# Shaping a minibinder against an XRE family regulator

The target is an XRE family transcriptional regulator from Microbacteriaceae.

Target sequence: MASLDDADDSYPLESEKDILGRRLRLLVDAWEFQNRDTFTFPMLSAHLEAAGLKLSRPRWSYMLNATGFLVSDKRLLSGIASFFDVDEQYLVDLSSAPPSSVVAQLEFVKELREQRVERFAARNLAGVSPETLRLISAAIRTSRAKRREENGSESGS

Starting minibinder sequence: SKPRQESELYAELGRKIQAAVREFEALRAAAKSPEERRRLRERFVRIVADYVSDFERALREVRAQ

Modelled complex:
Amino acid sequence: MASLDDADDSYPLESEKDILGRRLRLLVDAWEFQNRDTFTFPMLSAHLEAAGLKLSRPRWSYMLNATGFLVSDKRLLSGIASFFDVDEQYLVDLSSAPPSSVVAQLEFVKELREQRVERFAARNLAGVSPETLRLISAAIRTSRAKRREENGSESGS
Amino acid sequence: SKPRQESELYAELGRKIQAAVREFEALRAAAKSPEERRRLRERFVRIVADYVSDFERALREVRAQ
Repeated sequence: MASLDDADDSYPLESEKDILGRRLRLLVDAWEFQNRDTFTFPMLSAHLEAAGLKLSRPRWSYMLNATGFLVSDKRLLSGIASFFDVDEQYLVDLSSAPPSSVVAQLEFVKELREQRVERFAARNLAGVSPETLRLISAAIRTSRAKRREENGSESGS
Repeated sequence: SKPRQESELYAELGRKIQAAVREFEALRAAAKSPEERRRLRERFVRIVADYVSDFERALREVRAQ
């Protein structure tokens, strides 16, 4: 597998299947954060069935984990986007730039989990603009990089 | 106790970041040029990064007791 310098830092190369899986996992994370609830597949399945759409649990799992074929069924993807209350283009056009608010919020939640700062009162920042959330995420990454340098290059892992 | 000390560290970080956010958003709203807004963003990122670094150091010290 060769990595190429074909874009500013869009590496490793992601297949469309991988992009879709990542976006779906981010939507689940954001949904659980916003609703203070655990997402379950039956919640999504019921929503889709009300719109005349079918999605099996195995197919959902394969989509999330990018371990099957790419699902490009526009009606199904739009139904999933509807459940998560996001613009369907986020799932239907995988080359599109996601809306900045969606990206900022999802990246902020991901950053909190990666830095193990979940106990930080992230909900006290719920009214904060998407741009400001992106800057906080960048600051957390910067702090993490500085800590690694201070601990030396051979801290292992 | 360790659980109380850790809880206090998280609360302090939250207060500091909230205060920094309020100041940044107010200054950004008053900024008159793209260059001023850029400098404000860079300063904000640096301030928050320092807060997180200080928090992580303090947390490690509490956990090492």

Every complex described here is a computed model, and every binding outcome is a prediction drawn from such models, not a measurement.

## Contacts along the two binder helices

Is the pair of edits Y10->L and I17->H likely to harm binding, compared with the starting design?

Result: Yes, likely harmful. In the starting design, binder Y10 and I17, both on helix 1, rest against target F120, and I17 also meets target L125. The candidate cannot be placed reliably on the target, so its contacts are unknown. A smaller side chain at 10 and a more polar one at 17 may cover this hydrophobic patch less well. The starting design remains the reference, meaning the best design so far, on which each candidate is built and against which it is judged.

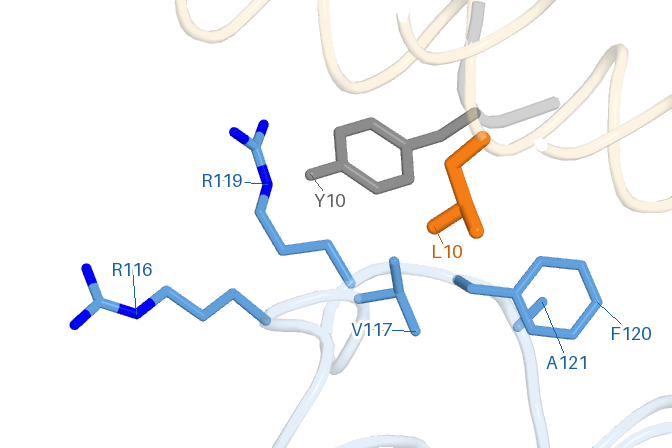
Y10->L, laid onto the earlier design's pose near target V117, R119 and F120, with the old side chain gray, the new one orange and target residues blue. Only one of the repeated predictions is pictured each time, with dashes for its possible hydrogen bonds; only those that persist from model to model count as bonds in the text.

Do R41->D and E56->H together favour binding or disfavour it?

Result: They favour it in the prediction, and this candidate becomes the reference. On helix 2, binder D41 lies against target L135, as the arginine did. Binder H56 trades the glutamate's salt bridges with target R144 and R147 for packing and a hydrogen bond with R147. Binder F24 also gains contact with target T132. A closer fit may outweigh the lost charge pairs, but neither edit can be credited alone.

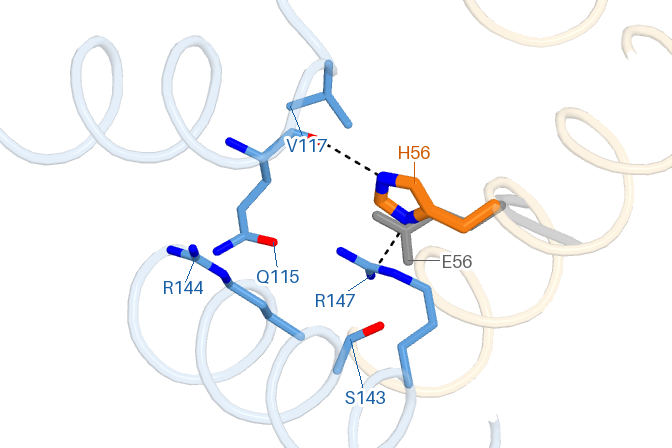
E56->H beside target Q115, R144 and R147.

Up, down or flat: where do F44->Y and V52->A take binding?

Result: Far down, by prediction, so neither is kept. In the reference, binder F44 nestles among target T132, L135 and I136, and binder V52 touches target S143. The candidate has no trustworthy bound arrangement. Tyrosine may push a hydroxyl into a largely nonpolar site, alanine may leave a gap, or both.

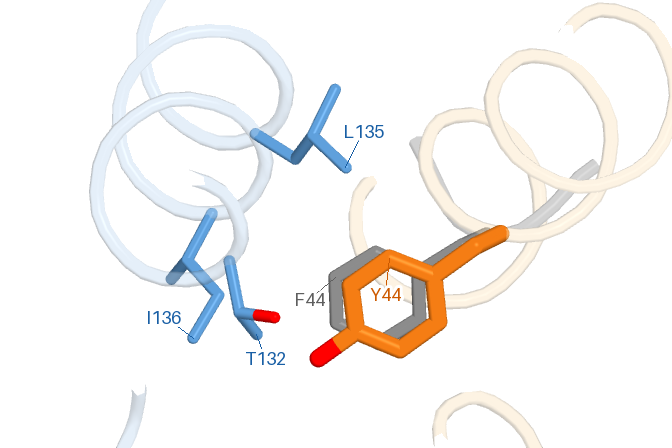
F44->Y among target T132, L135 and I136.

## The margins of the interface

Is P34->G likely to be harmful to binding?

Result: No, likely neutral, and the reference keeps proline. Neither residue at this spot on binder helix 2 makes lasting contact with the target, which may be why swapping a rigid residue for a flexible one matters little.

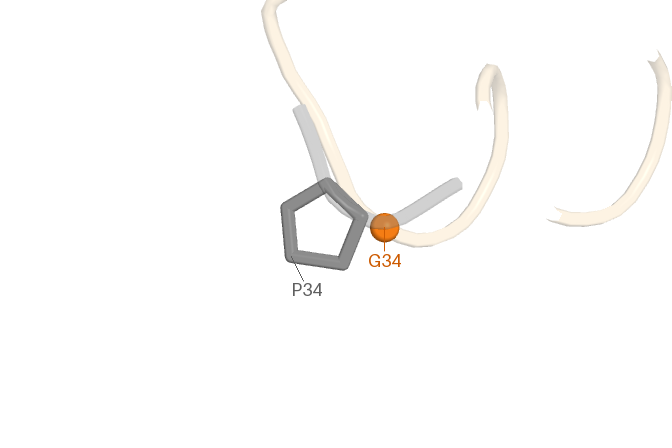
P34->G, with no target residue close enough to draw.

Does S7->A favour binding or disfavour it?

Result: Neither, the models suggest, and the edit is not carried forward. Binder position 7, early in helix 1, holds no steady target contact as serine or alanine. Binder Y10 picks up a contact with target E118, without evident benefit.

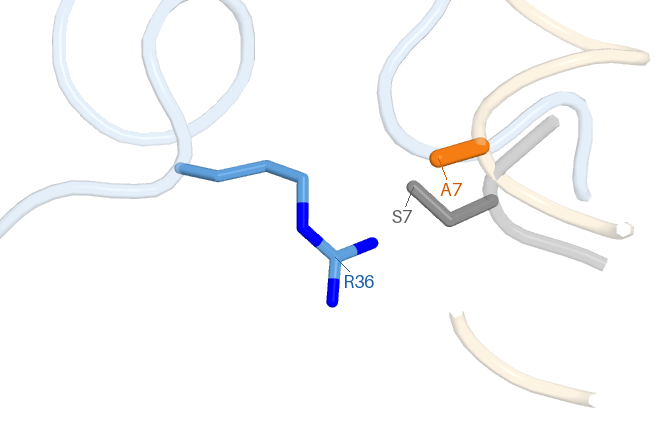
S7->A, shown with target R36.

## Around the target's hydrophobic surface

Up, down or flat: how do I17->Y and D41->I affect binding?

Result: Predicted binding goes sharply down, and the reference stands. Before the edits, binder I17 contacts target F120 and binder D41 contacts target L135. Afterwards the binder's placement is too uncertain to read. Tyrosine may be too bulky for position 17, though the isoleucine at 41 could also contribute.

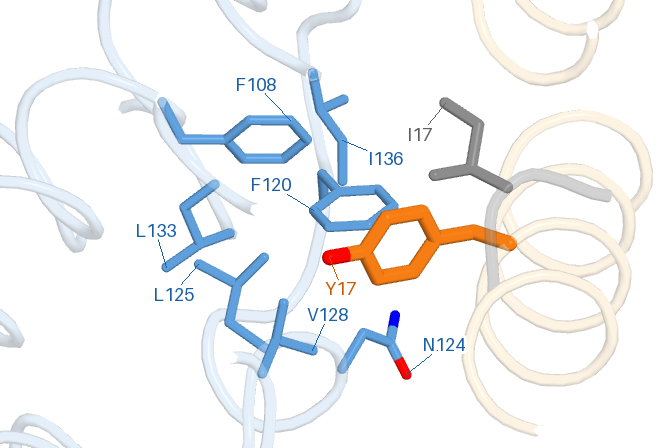
I17->Y amid target F120, L125, V128 and I136.

Is V52->F likely to be harmful to binding?

Result: No, likely beneficial by a large margin, and this candidate becomes the reference. On binder helix 2, valine meets only the polar target S143, whereas phenylalanine reaches target L112, V117 and I140. The ring plausibly fills a hydrophobic pocket that valine is too short to enter. Elsewhere, binder Y10 gains a hydrogen bond to the backbone of target E118 and binder H56 settles against target Q115, while the salt bridge from binder R57 to target E150 disappears.

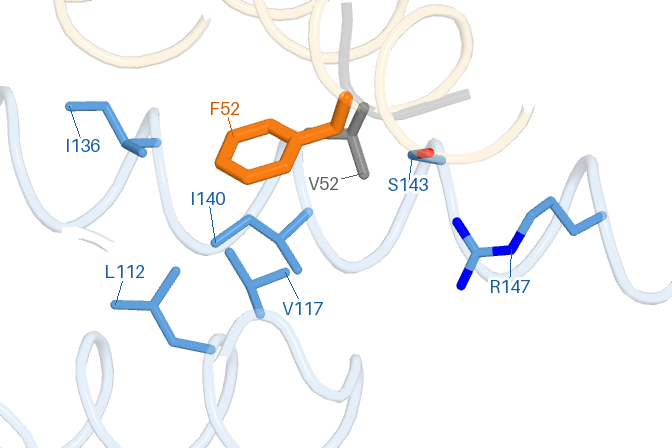
V52->F with target L112, V117, I140 and S143.

Does I17->V favour binding or disfavour it?

Result: Neither, as modelled, so isoleucine stays. Both residues at binder position 17 lean on target F120. Valine is one carbon smaller but still branched and nonpolar, which appears to be enough here.

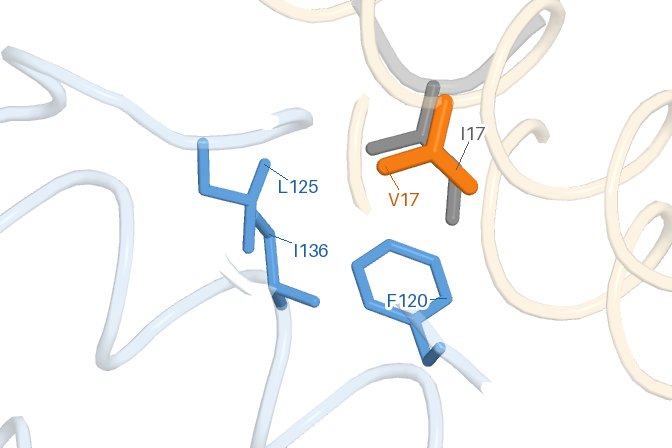
I17->V near target F120, L125 and I136.

## Beside the target's loop

Up, down or flat: how does S7->A affect binding now that the reference carries F52?

Result: Flat is the prediction, and serine is again retained. Binder position 7 now grazes target R119 with either side chain, so the serine hydroxyl seems to add little.

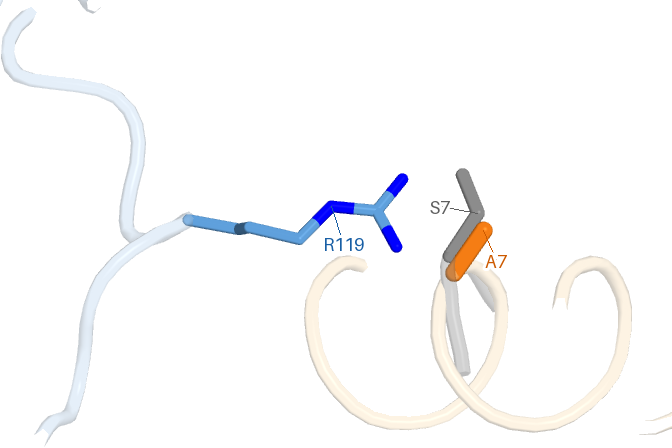
S7->A next to target R119.

Is F55->Q likely to be harmful to binding?

Result: Yes, likely very harmful, and the reference keeps F55. This ring on binder helix 2 covers target V117, while glutamine finds no stable partner. Binder Y10 also loses both its contact with target V117 and its hydrogen bond to the target E118 backbone, and binder H56 parts from target Q115. The ring may therefore support a whole cluster of contacts around the loop.

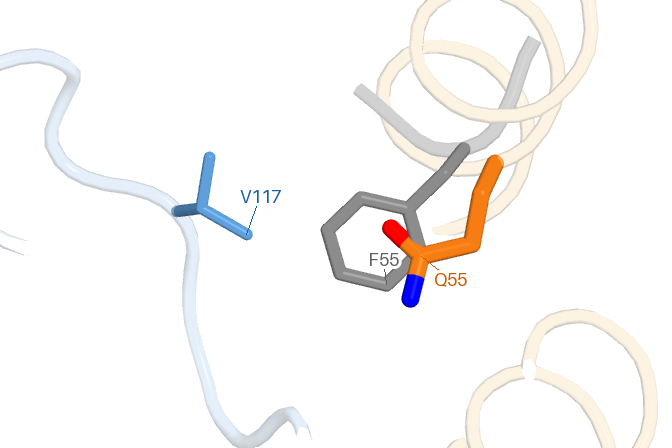
F55->Q facing target V117.

## Along the target's helices

Do S7->W and A49->Y together favour binding or disfavour it?

Result: They are predicted to disfavour it strongly, and both are dropped. Binder W7 loses the serine's faint touch on target R119. On helix 2, binder A49 sits against target A139 and T142, while tyrosine instead meets T142, S143 and K146. The salt bridge from binder D50 to target K146 vanishes, as does hydrogen bonding from binder S53 to target S143. New contacts of binder I17 with target L125 and binder V48 with target I136 do not compensate. Tyrosine may wedge the helices apart, although its effect is not isolated.

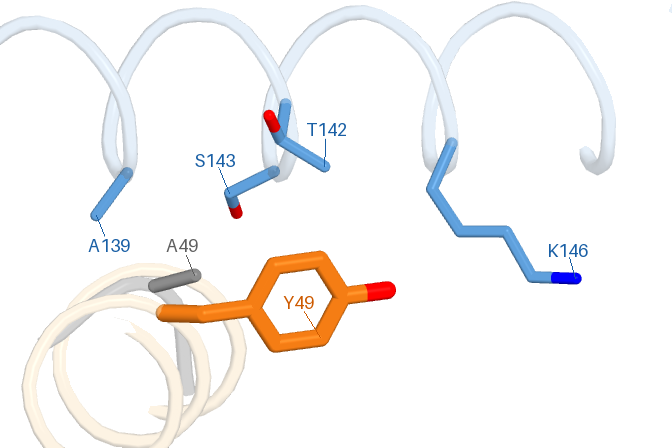
A49->Y alongside target A139, T142, S143 and K146.

Up, down or flat: what does Q18->D do to binding?

Result: Steeply down in the prediction, so glutamine stays. Binder Q18, on helix 1, lies against target N124 and hydrogen-bonds to its backbone. Aspartate scarcely reaches that residue. Its side chain is shorter, negatively charged and normally unable to donate a hydrogen bond, any of which could explain the loss.

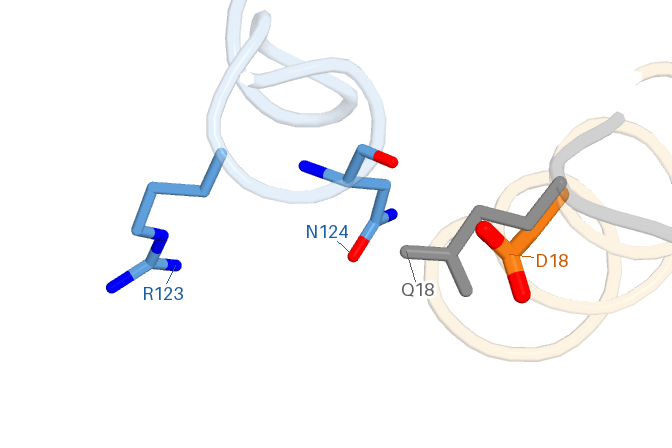
Q18->D near target R123 and N124.

Are D41->N and S53->T together likely to harm binding?

Result: No, likely neutral, and the reference is unchanged. Binder N41 still touches target L135, and binder T53, which retains a hydroxyl, preserves the hydrogen bonding to target S143. Hydrogen bonds from binder E25 to the target S129 backbone and from binder H56 to target R147 are lost at no clear net cost.

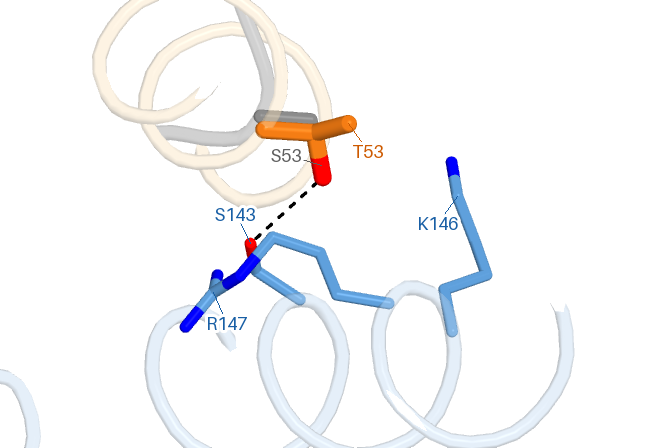
S53->T with target S143, K146 and R147.

Do V45->A and A49->L together favour binding or disfavour it?

Result: They are expected to disfavour it heavily, and neither is adopted. Binder V45 contacts target L135 and A139, but alanine only brushes A139. Leucine at binder position 49 meets target T142 and S143 in place of A139 and T142. Binder D50 loses its salt bridge with target K146 and binder H56 leaves target Q115, though binder V48 gains target I136. The same bridge breaks in the candidate with tyrosine at 49, which suggests crowding, but thinner packing at 45 may matter too.

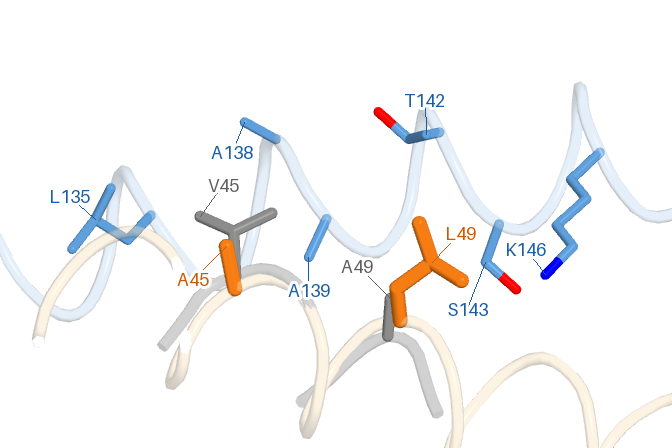
V45->A and A49->L opposite target L135, A139, T142, S143 and K146.

## The hydrophobic core and its rim

Up, down or flat: how does I17->Q affect binding?

Result: Computed binding goes far down, and isoleucine remains. Binder Q17 still touches target F120, so the contacts alone do not explain the drop. Since valine is tolerated here, a reasonable inference is that burying a polar amide costs hydrogen bonds to water that the site cannot replace.

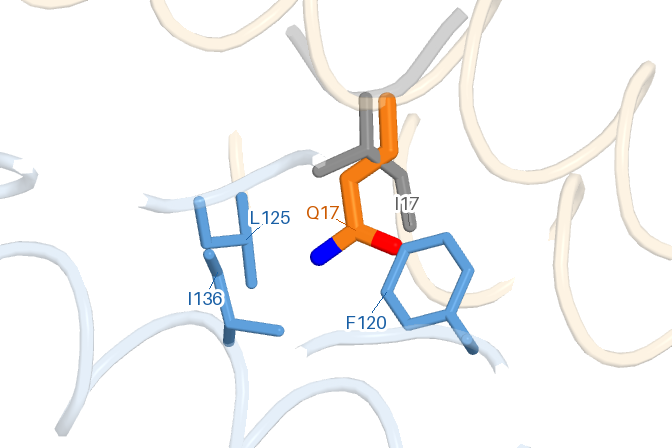
I17->Q beside target F120, L125 and I136.

Are I17->Y and F44->W together likely to harm binding?

Result: Yes, likely severely, and the reference holds. Binder I17 ordinarily meets target F120, and binder F44 meets target T132, L135 and I136. With both enlarged, no dependable complex emerges. The core may be overfilled, but the blame cannot be divided between the edits.

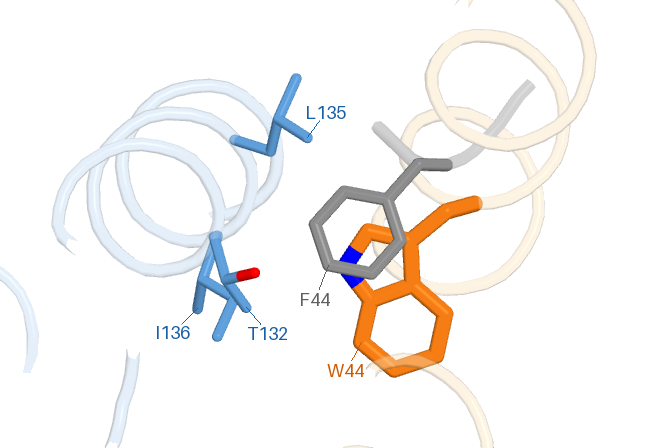
F44->W with target T132, L135 and I136.

Does R28->H favour binding or disfavour it?

Result: It is predicted to disfavour it, so arginine is kept. Binder R28, on helix 1, forms a salt bridge with target E131 in the starting design but only skims it in the reference. Histidine makes no persistent contact. So faint a contact is a thin explanation, though a long, positive side chain may still attract the glutamate from a distance.

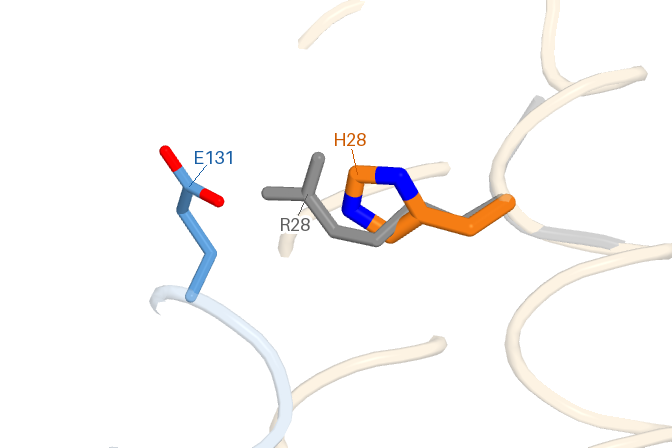
R28->H near target E131.

## The whole interface

The best design overall carries R41->D, E56->H and V52->F. It is predicted to bind far better than the starting design, and its interface is modelled with confidence.

Final sequence: SKPRQESELYAELGRKIQAAVREFEALRAAAKSPEERRRLDERFVRIVADYFSDFHRALREVRAQ

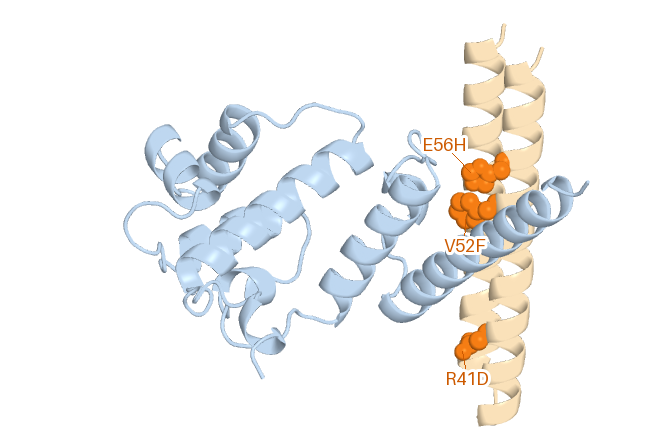
The final complex, with the target pale blue, the binder pale orange and the side chains changed by R41->D, E56->H and V52->F as orange spheres.

The predictions favour a binder with aromatic rings at positions 52 and 55. Binder F52, the clearest single gain, reaches target L112, V117 and I140, while binder F55 and Y10 gather around target V117. Binder position 17 suits a compact nonpolar residue, isoleucine or valine, against target F120. Binder F44, V45 and a small A49 fit along the target helix from T132 to T142, although the evidence for each comes only from paired edits.

Around this core, the predictions favour binder Q18 for reaching the target N124 backbone and binder R28 near target E131. They also support keeping binder D50 paired with target K146 and a serine or threonine at binder position 53 facing target S143. Binder D41 and H56 are favoured as a pair, while small substitutions at binder positions 7 and 34 change little.

The models argue against polar residues at binder positions 17 and 55, a short acid at 18 and histidine at 28. Less certainly, they also argue against extra bulk at 17, 44 and 49. A larger side chain seems to pay only where the target has unfilled hydrophobic space to receive it.